Q: What is the starting design, and how does it sit? The target is the molybdopterin synthase sulfur carrier subunit from Pseudoalteromonas.

Target: MNKILFFAQLRERLECENVLIDVSGLSVSELREFLAQKNEHWKTWILDKDVLVAINQTLAAGDSRIESGDEIAMFPPVTGG

Starting antibody Fv: VH: EVQLVQSGAEVKKPGASVKVSCKASGYTFTNYILYWVRQAPGQGLEWIGEIWTKVGHTNFNEKFKSRATLTVDTSTSTAYLELSSLRSEDTAVYYCARIGEDTYWGQGTLVTVSS VL: DIQMTQSPSSLSASVGDRVTITCKASQNVKRVLAWFQQKPGKAPKGLIRSASTLESGVPSRFSGSGSGTDFTLTISSLQPEDFATYYCQQDYYTPSTFGQGTKVEIK

A: All structures and outcomes here are computed, and none has been tested experimentally. Numbering is sequential along each chain. The heavy-chain loops cover the target helix bearing E30, E33, F34, Q37 and K38, while the light chain reaches target C16 to V19 and E40.

Q: What does heavy-chain N31D do? This CDR-H1 asparagine's backbone hydrogen-bonds to target Q37.

A: It is expected to reduce affinity, and no reliable pose emerges. A backbone bond could survive the replacement, so the added negative charge may be at fault on this acidic surface.

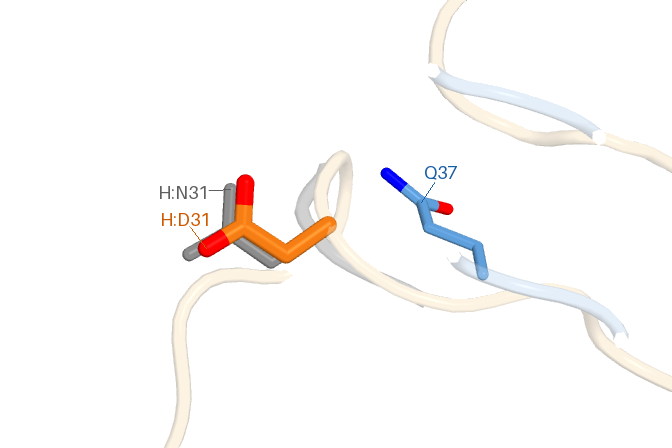
Heavy-chain N31D, overlaid on the earlier pose beside target Q37, with the old side chain gray, the new one orange and target residues blue. In every panel, a dashed line is a polar contact in that particular model; some don't hold up in repeat predictions, and the text doesn't count them.

Q: And light-chain Y92L? The CDR-L3 tyrosine rests on target C16 and V19 and hydrogen-bonds to the N18 backbone.

A: This is expected to enhance affinity and becomes the reference. Leucine keeps only V19, light-chain K30 picks up C16, and heavy-chain N31 loses its Q37 bond. A smaller hydrophobic side chain may fit this patch more comfortably.

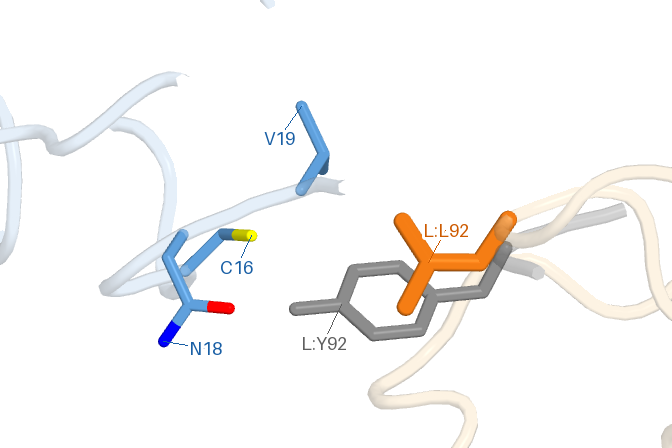
Light-chain Y92L with target C16, N18 and V19.

Q: What about heavy-chain N59G + light-chain L92I? N59 hydrogen-bonds to the target D22 backbone, and L92 touches V19.

A: The pair is expected to reduce affinity sharply, leaving no dependable pose. Glycine cannot make the side-chain bond and isoleucine branches closer to the backbone; either could matter.

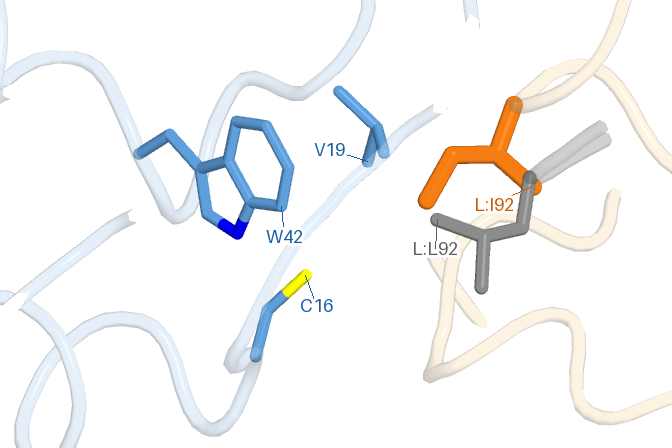
Light-chain L92I with target C16, V19 and W42.

Q: Light-chain T94 only grazes target I21. What comes of T94I?

A: Predicted affinity holds steady. Isoleucine packs against I21, but that contact apparently adds little.

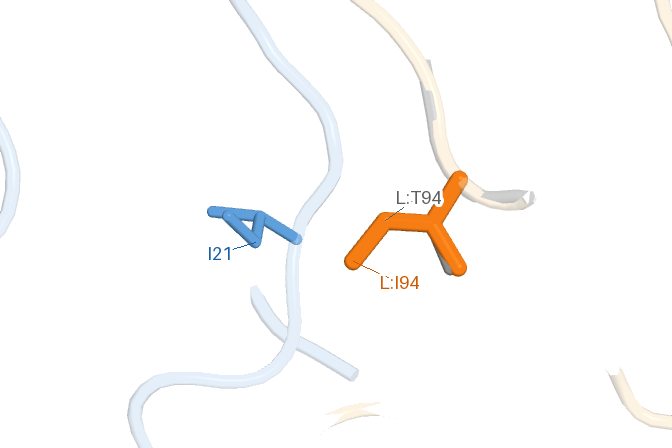
Light-chain T94I with target I21.

Q: And heavy-chain N59D, at the residue bonded to target D22?

A: A large drop in affinity is expected, with no trustworthy pose. Aspartate has a similar shape but lacks the amide hydrogen-bond donor, and it probably also repels D22.

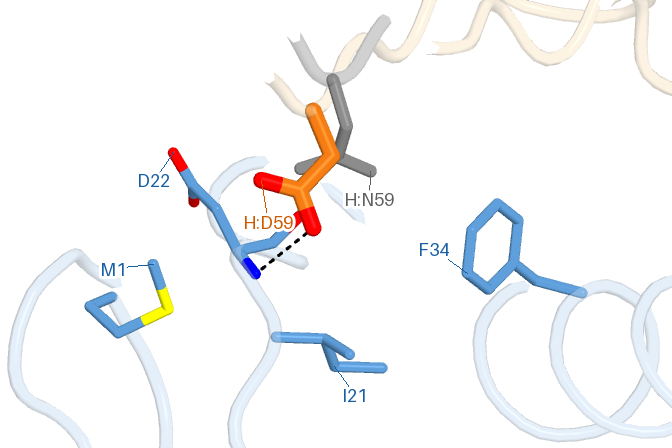
Heavy-chain N59D with target M1, I21, D22 and F34.

Q: Heavy-chain W52 lies across target L26, E30, E33, F34 and Q37, hydrogen-bonding to Q37. How does W52I fare?

A: It is expected to reduce affinity greatly, and the pose becomes uncertain. Isoleucine probably cannot cover the helix as a flat ring does, and its side chain offers no hydrogen bond.

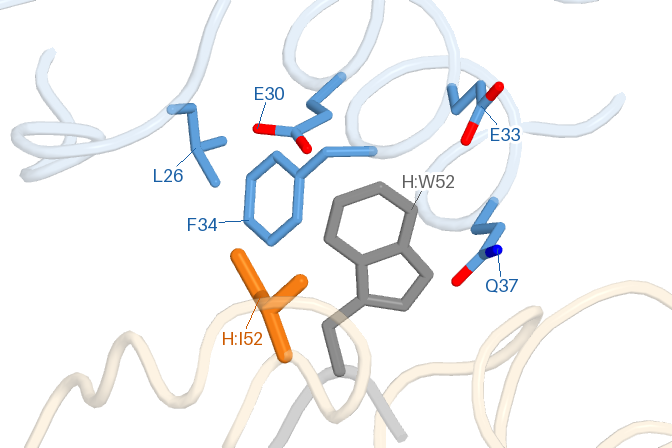
Heavy-chain W52I with target L26, E30, E33, F34 and Q37.

Q: What of heavy-chain V55L, where valine brushes target L26 and E30?

A: Affinity is expected to stay much the same. Leucine settles on E30, while light-chain R31 loses its salt bridge to target E15; the changes may offset each other.

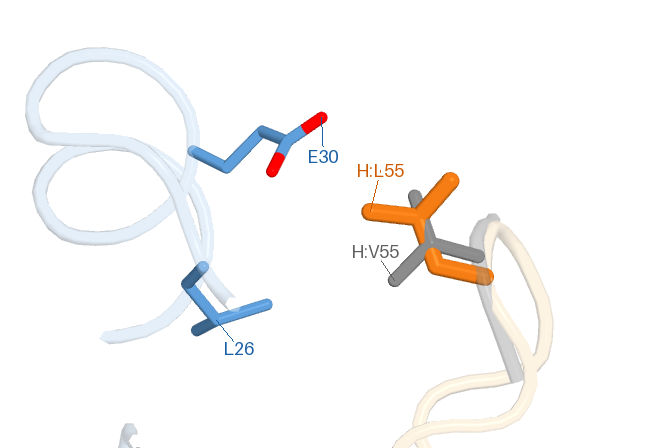
Heavy-chain V55L with target L26 and E30.

Q: Heavy-chain E101, in CDR-H3, leans on target E40. What does E101H bring?

A: No real change in affinity is predicted. Histidine contacts and hydrogen-bonds with Q37 and E40, and heavy-chain N31 regains its Q37 bond. However, heavy-chain W52 loses Q37 and light-chain R31 loses E15, so contacts seem merely redistributed.

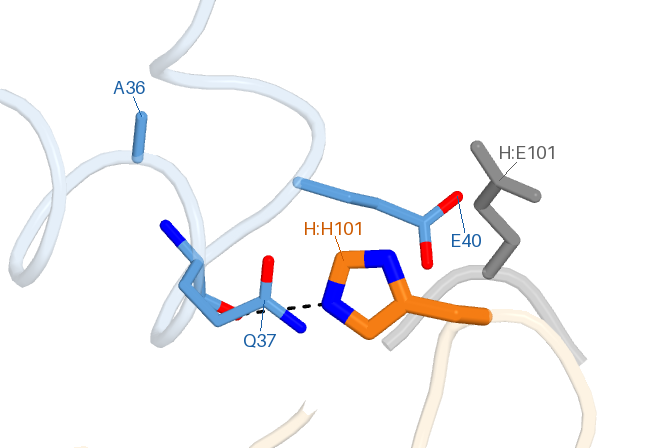
Heavy-chain E101H with target A36, Q37 and E40.

Q: And light-chain T94L, at the threonine skimming target I21?

A: This is predicted to be neutral. Leucine packs on I21 as isoleucine does, suggesting that extra hydrophobic bulk here is tolerated without reward.

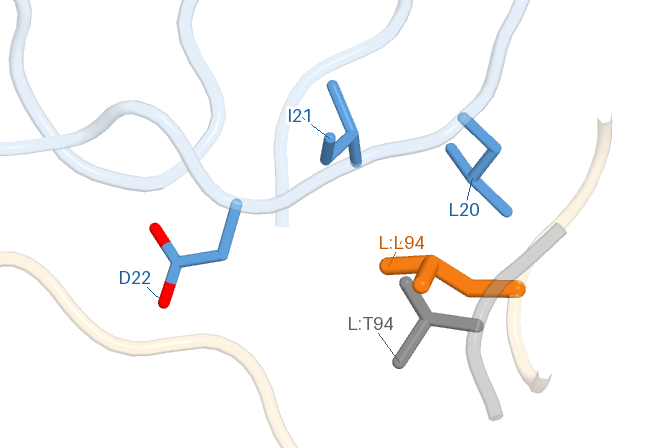
Light-chain T94L with target L20, I21 and D22.

Q: What about heavy-chain N59K + light-chain K30Y? N59 bonds to target D22, while K30 touches C16 and forms a salt bridge with E17.

A: Together they are expected to reduce affinity severely, and no convincing pose remains. Tyrosine forfeits the charge pairing, and lysine may be too long for the backbone bond. Their shares cannot be separated, though every variant lacking N59 fares badly.

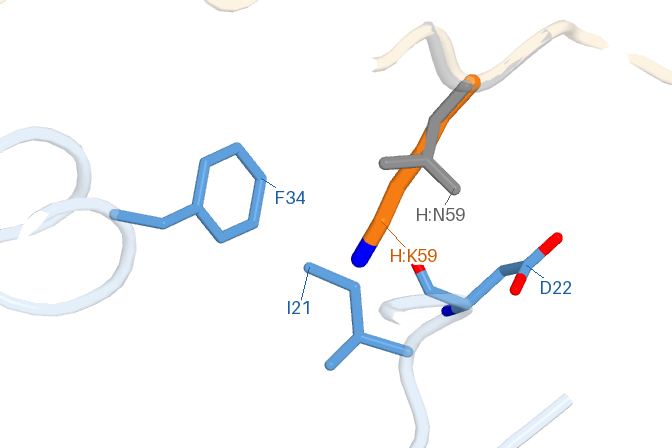
Heavy-chain N59K, overlaid on the earlier pose, with target I21, D22 and F34.

Q: Light-chain L92 sits against target V19. What happens with L92M?

A: Expected affinity is essentially unchanged. Methionine packs on target W42 instead, apparently trading one hydrophobic contact for a comparable one.

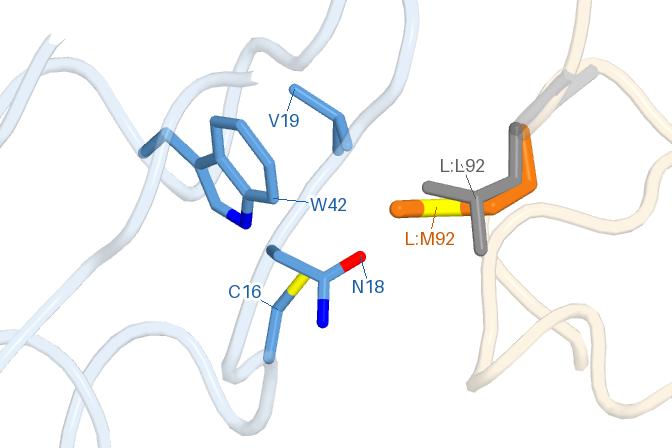
Light-chain L92M with target C16, N18, V19 and W42.

Q: Heavy-chain E50 forms a salt bridge with target K38. What does E50R do?

A: The reversal is expected to reduce affinity steeply, with no credible pose. Arginine likely turns attraction into repulsion and crowds the lysine.

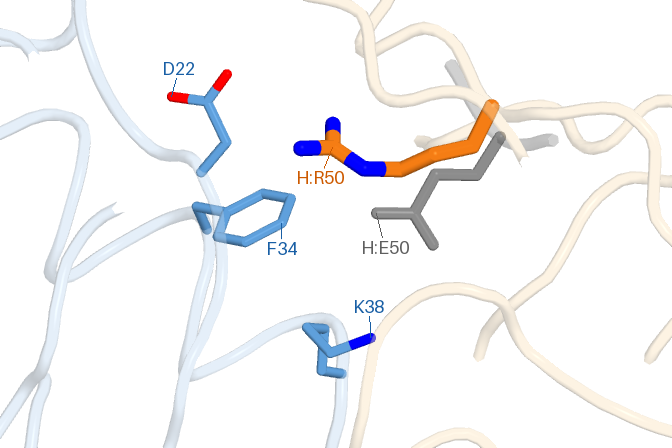
Heavy-chain E50R with target D22, F34 and K38.

Q: And heavy-chain N31L + light-chain R49H? In the reference, N31 just brushes target Q37, and framework R49 packs and forms a salt bridge with E40.

A: Lower affinity is expected. Leucine still only brushes Q37, histidine has no lasting target contact, and light-chain T94 gains target M1. The lost salt bridge is a plausible cause, though neither replacement is tried alone.

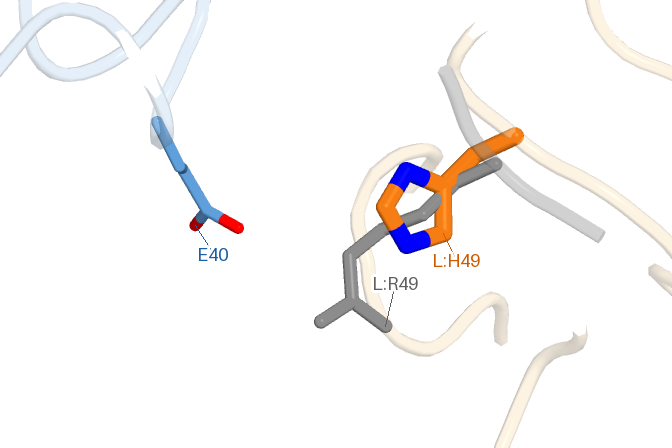
Light-chain R49H with target E40.

Q: How about heavy-chain T30S + light-chain Y93F? T30 grazes target Q37, and Y93 grazes N18 and L20.

A: Predicted affinity barely moves. Serine remains marginal, phenylalanine makes no steady contact, and the light-chain R31 bridge to E15 disappears. Both positions seem peripheral.

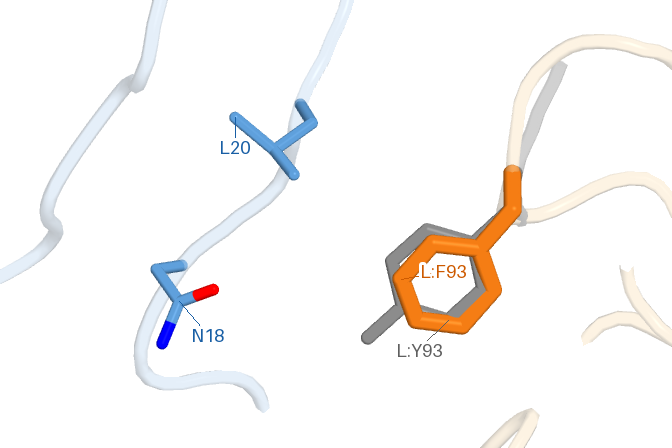
Light-chain Y93F with target N18 and L20.

Q: What follows from heavy-chain N31S, where asparagine lightly touches target Q37?

A: Affinity is expected to remain level. Serine's backbone bonds to Q37, and its neutrality may explain why it is tolerated better than aspartate.

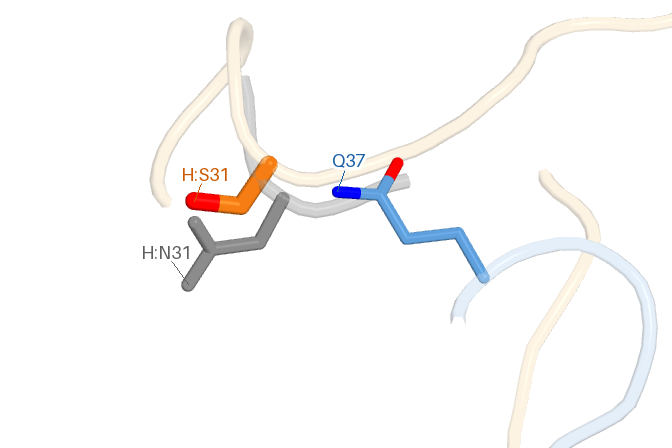
Heavy-chain N31S with target Q37.

Q: What about heavy-chain W52Y + light-chain K30R? W52 covers the target helix and bonds to Q37; K30 contacts C16 and pairs with E17.

A: This variant is expected to enhance affinity greatly and becomes the reference. Tyrosine packs on L26, E30, F34 and Q37 and hydrogen-bonds to E33 and the E30 backbone, while arginine keeps lysine's contacts. In the heavy chain, the N31 and I33 backbones bond to Q37 and V55 packs on E30, though H57 loses F34. A ring with a hydroxyl may suit this partly polar helix, but arginine could share the credit.

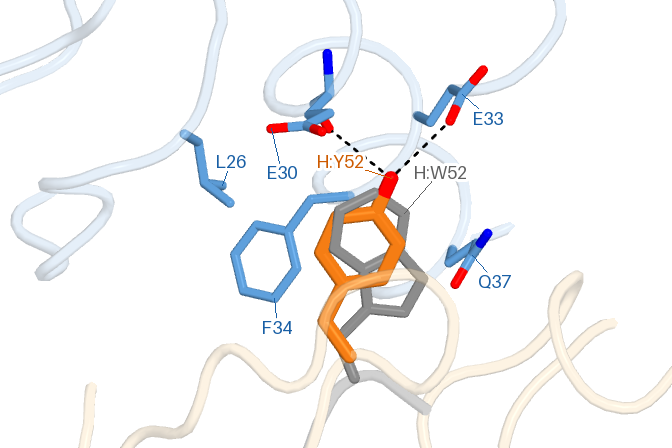
Heavy-chain W52Y with target L26, E30, E33, F34 and Q37.

Q: And light-chain R31K + L92G? R31 pairs with target E15, and L92 now packs on V19 and W42.

A: These are expected to reduce affinity. Lysine keeps the salt bridge, but glycine loses hold of the target, and heavy-chain Y52 loses packing on L26, E30 and Q37. New bonds from heavy-chain H57 to the S24 backbone and light-chain R30 to N39 apparently do not compensate. The emptied hydrophobic patch is a likely cause, though it is not isolated.

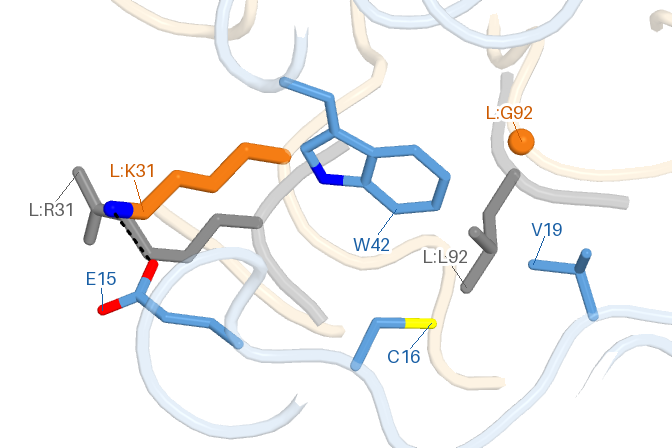
Light-chain L92G + R31K with target E15, C16, V19 and W42.

Q: What of heavy-chain Y32K + H57T? Y32 grazes target Q37; H57 bonds to the D22 backbone and packs on V23 and L26.

A: The prediction is a large loss of affinity. Lysine stays marginal, while threonine packs on D22, V23 and L26 and bonds to the S24 backbone instead. Heavy-chain K54 and V55 gain contacts, but Y52 loses packing on E30 and Q37, and light-chain R30 loses C16. CDR-H2 may have shifted unfavorably, though the contacts do not clearly explain so large a drop.

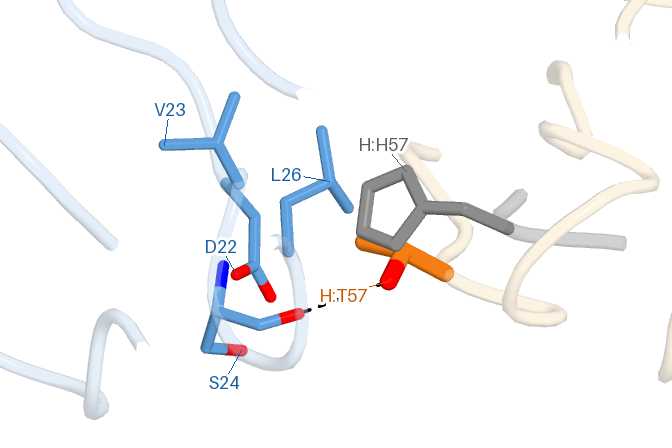
Heavy-chain H57T with target D22, V23, S24 and L26.

Q: Which design is best overall?

A: The one carrying heavy-chain W52Y with light-chain K30R + Y92L. It is expected to enhance affinity greatly over the start, with moderate confidence in the modelled interface.

Final design: VH: EVQLVQSGAEVKKPGASVKVSCKASGYTFTNYILYWVRQAPGQGLEWIGEIYTKVGHTNFNEKFKSRATLTVDTSTSTAYLELSSLRSEDTAVYYCARIGEDTYWGQGTLVTVSS VL: DIQMTQSPSSLSASVGDRVTITCKASQNVRRVLAWFQQKPGKAPKGLIRSASTLESGVPSRFSGSGSGTDFTLTISSLQPEDFATYYCQQDLYTPSTFGQGTKVEIK

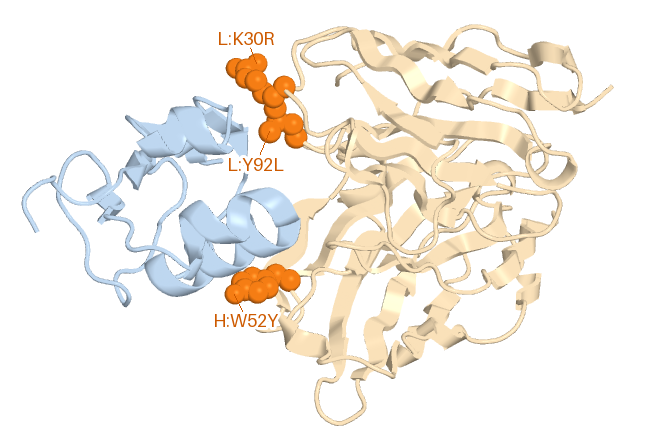
The final complex, with the target pale blue, the binder pale orange and side chains that differ from the start as orange spheres.

Q: What does this target want from a binder?

A: In the heavy chain, the predictions favor an aromatic at 52 over the target helix, with tyrosine in the best design, an acid at 50 for target K38, and asparagine at 59 for the D22 backbone. Keeping histidine at 57 looks prudent.

In the light chain, they favor leucine or methionine at 92 near target V19 and W42, and positive charges at 30 and 49 facing E17 and E40, although the evidence for those charges comes from paired replacements.

They argue against aspartate at heavy-chain 31 or 59, arginine at 50 and isoleucine at 52, and probably against glycine at light-chain 92. Extra contacts at heavy-chain 55 and 101 or light-chain 94 bring no predicted gain.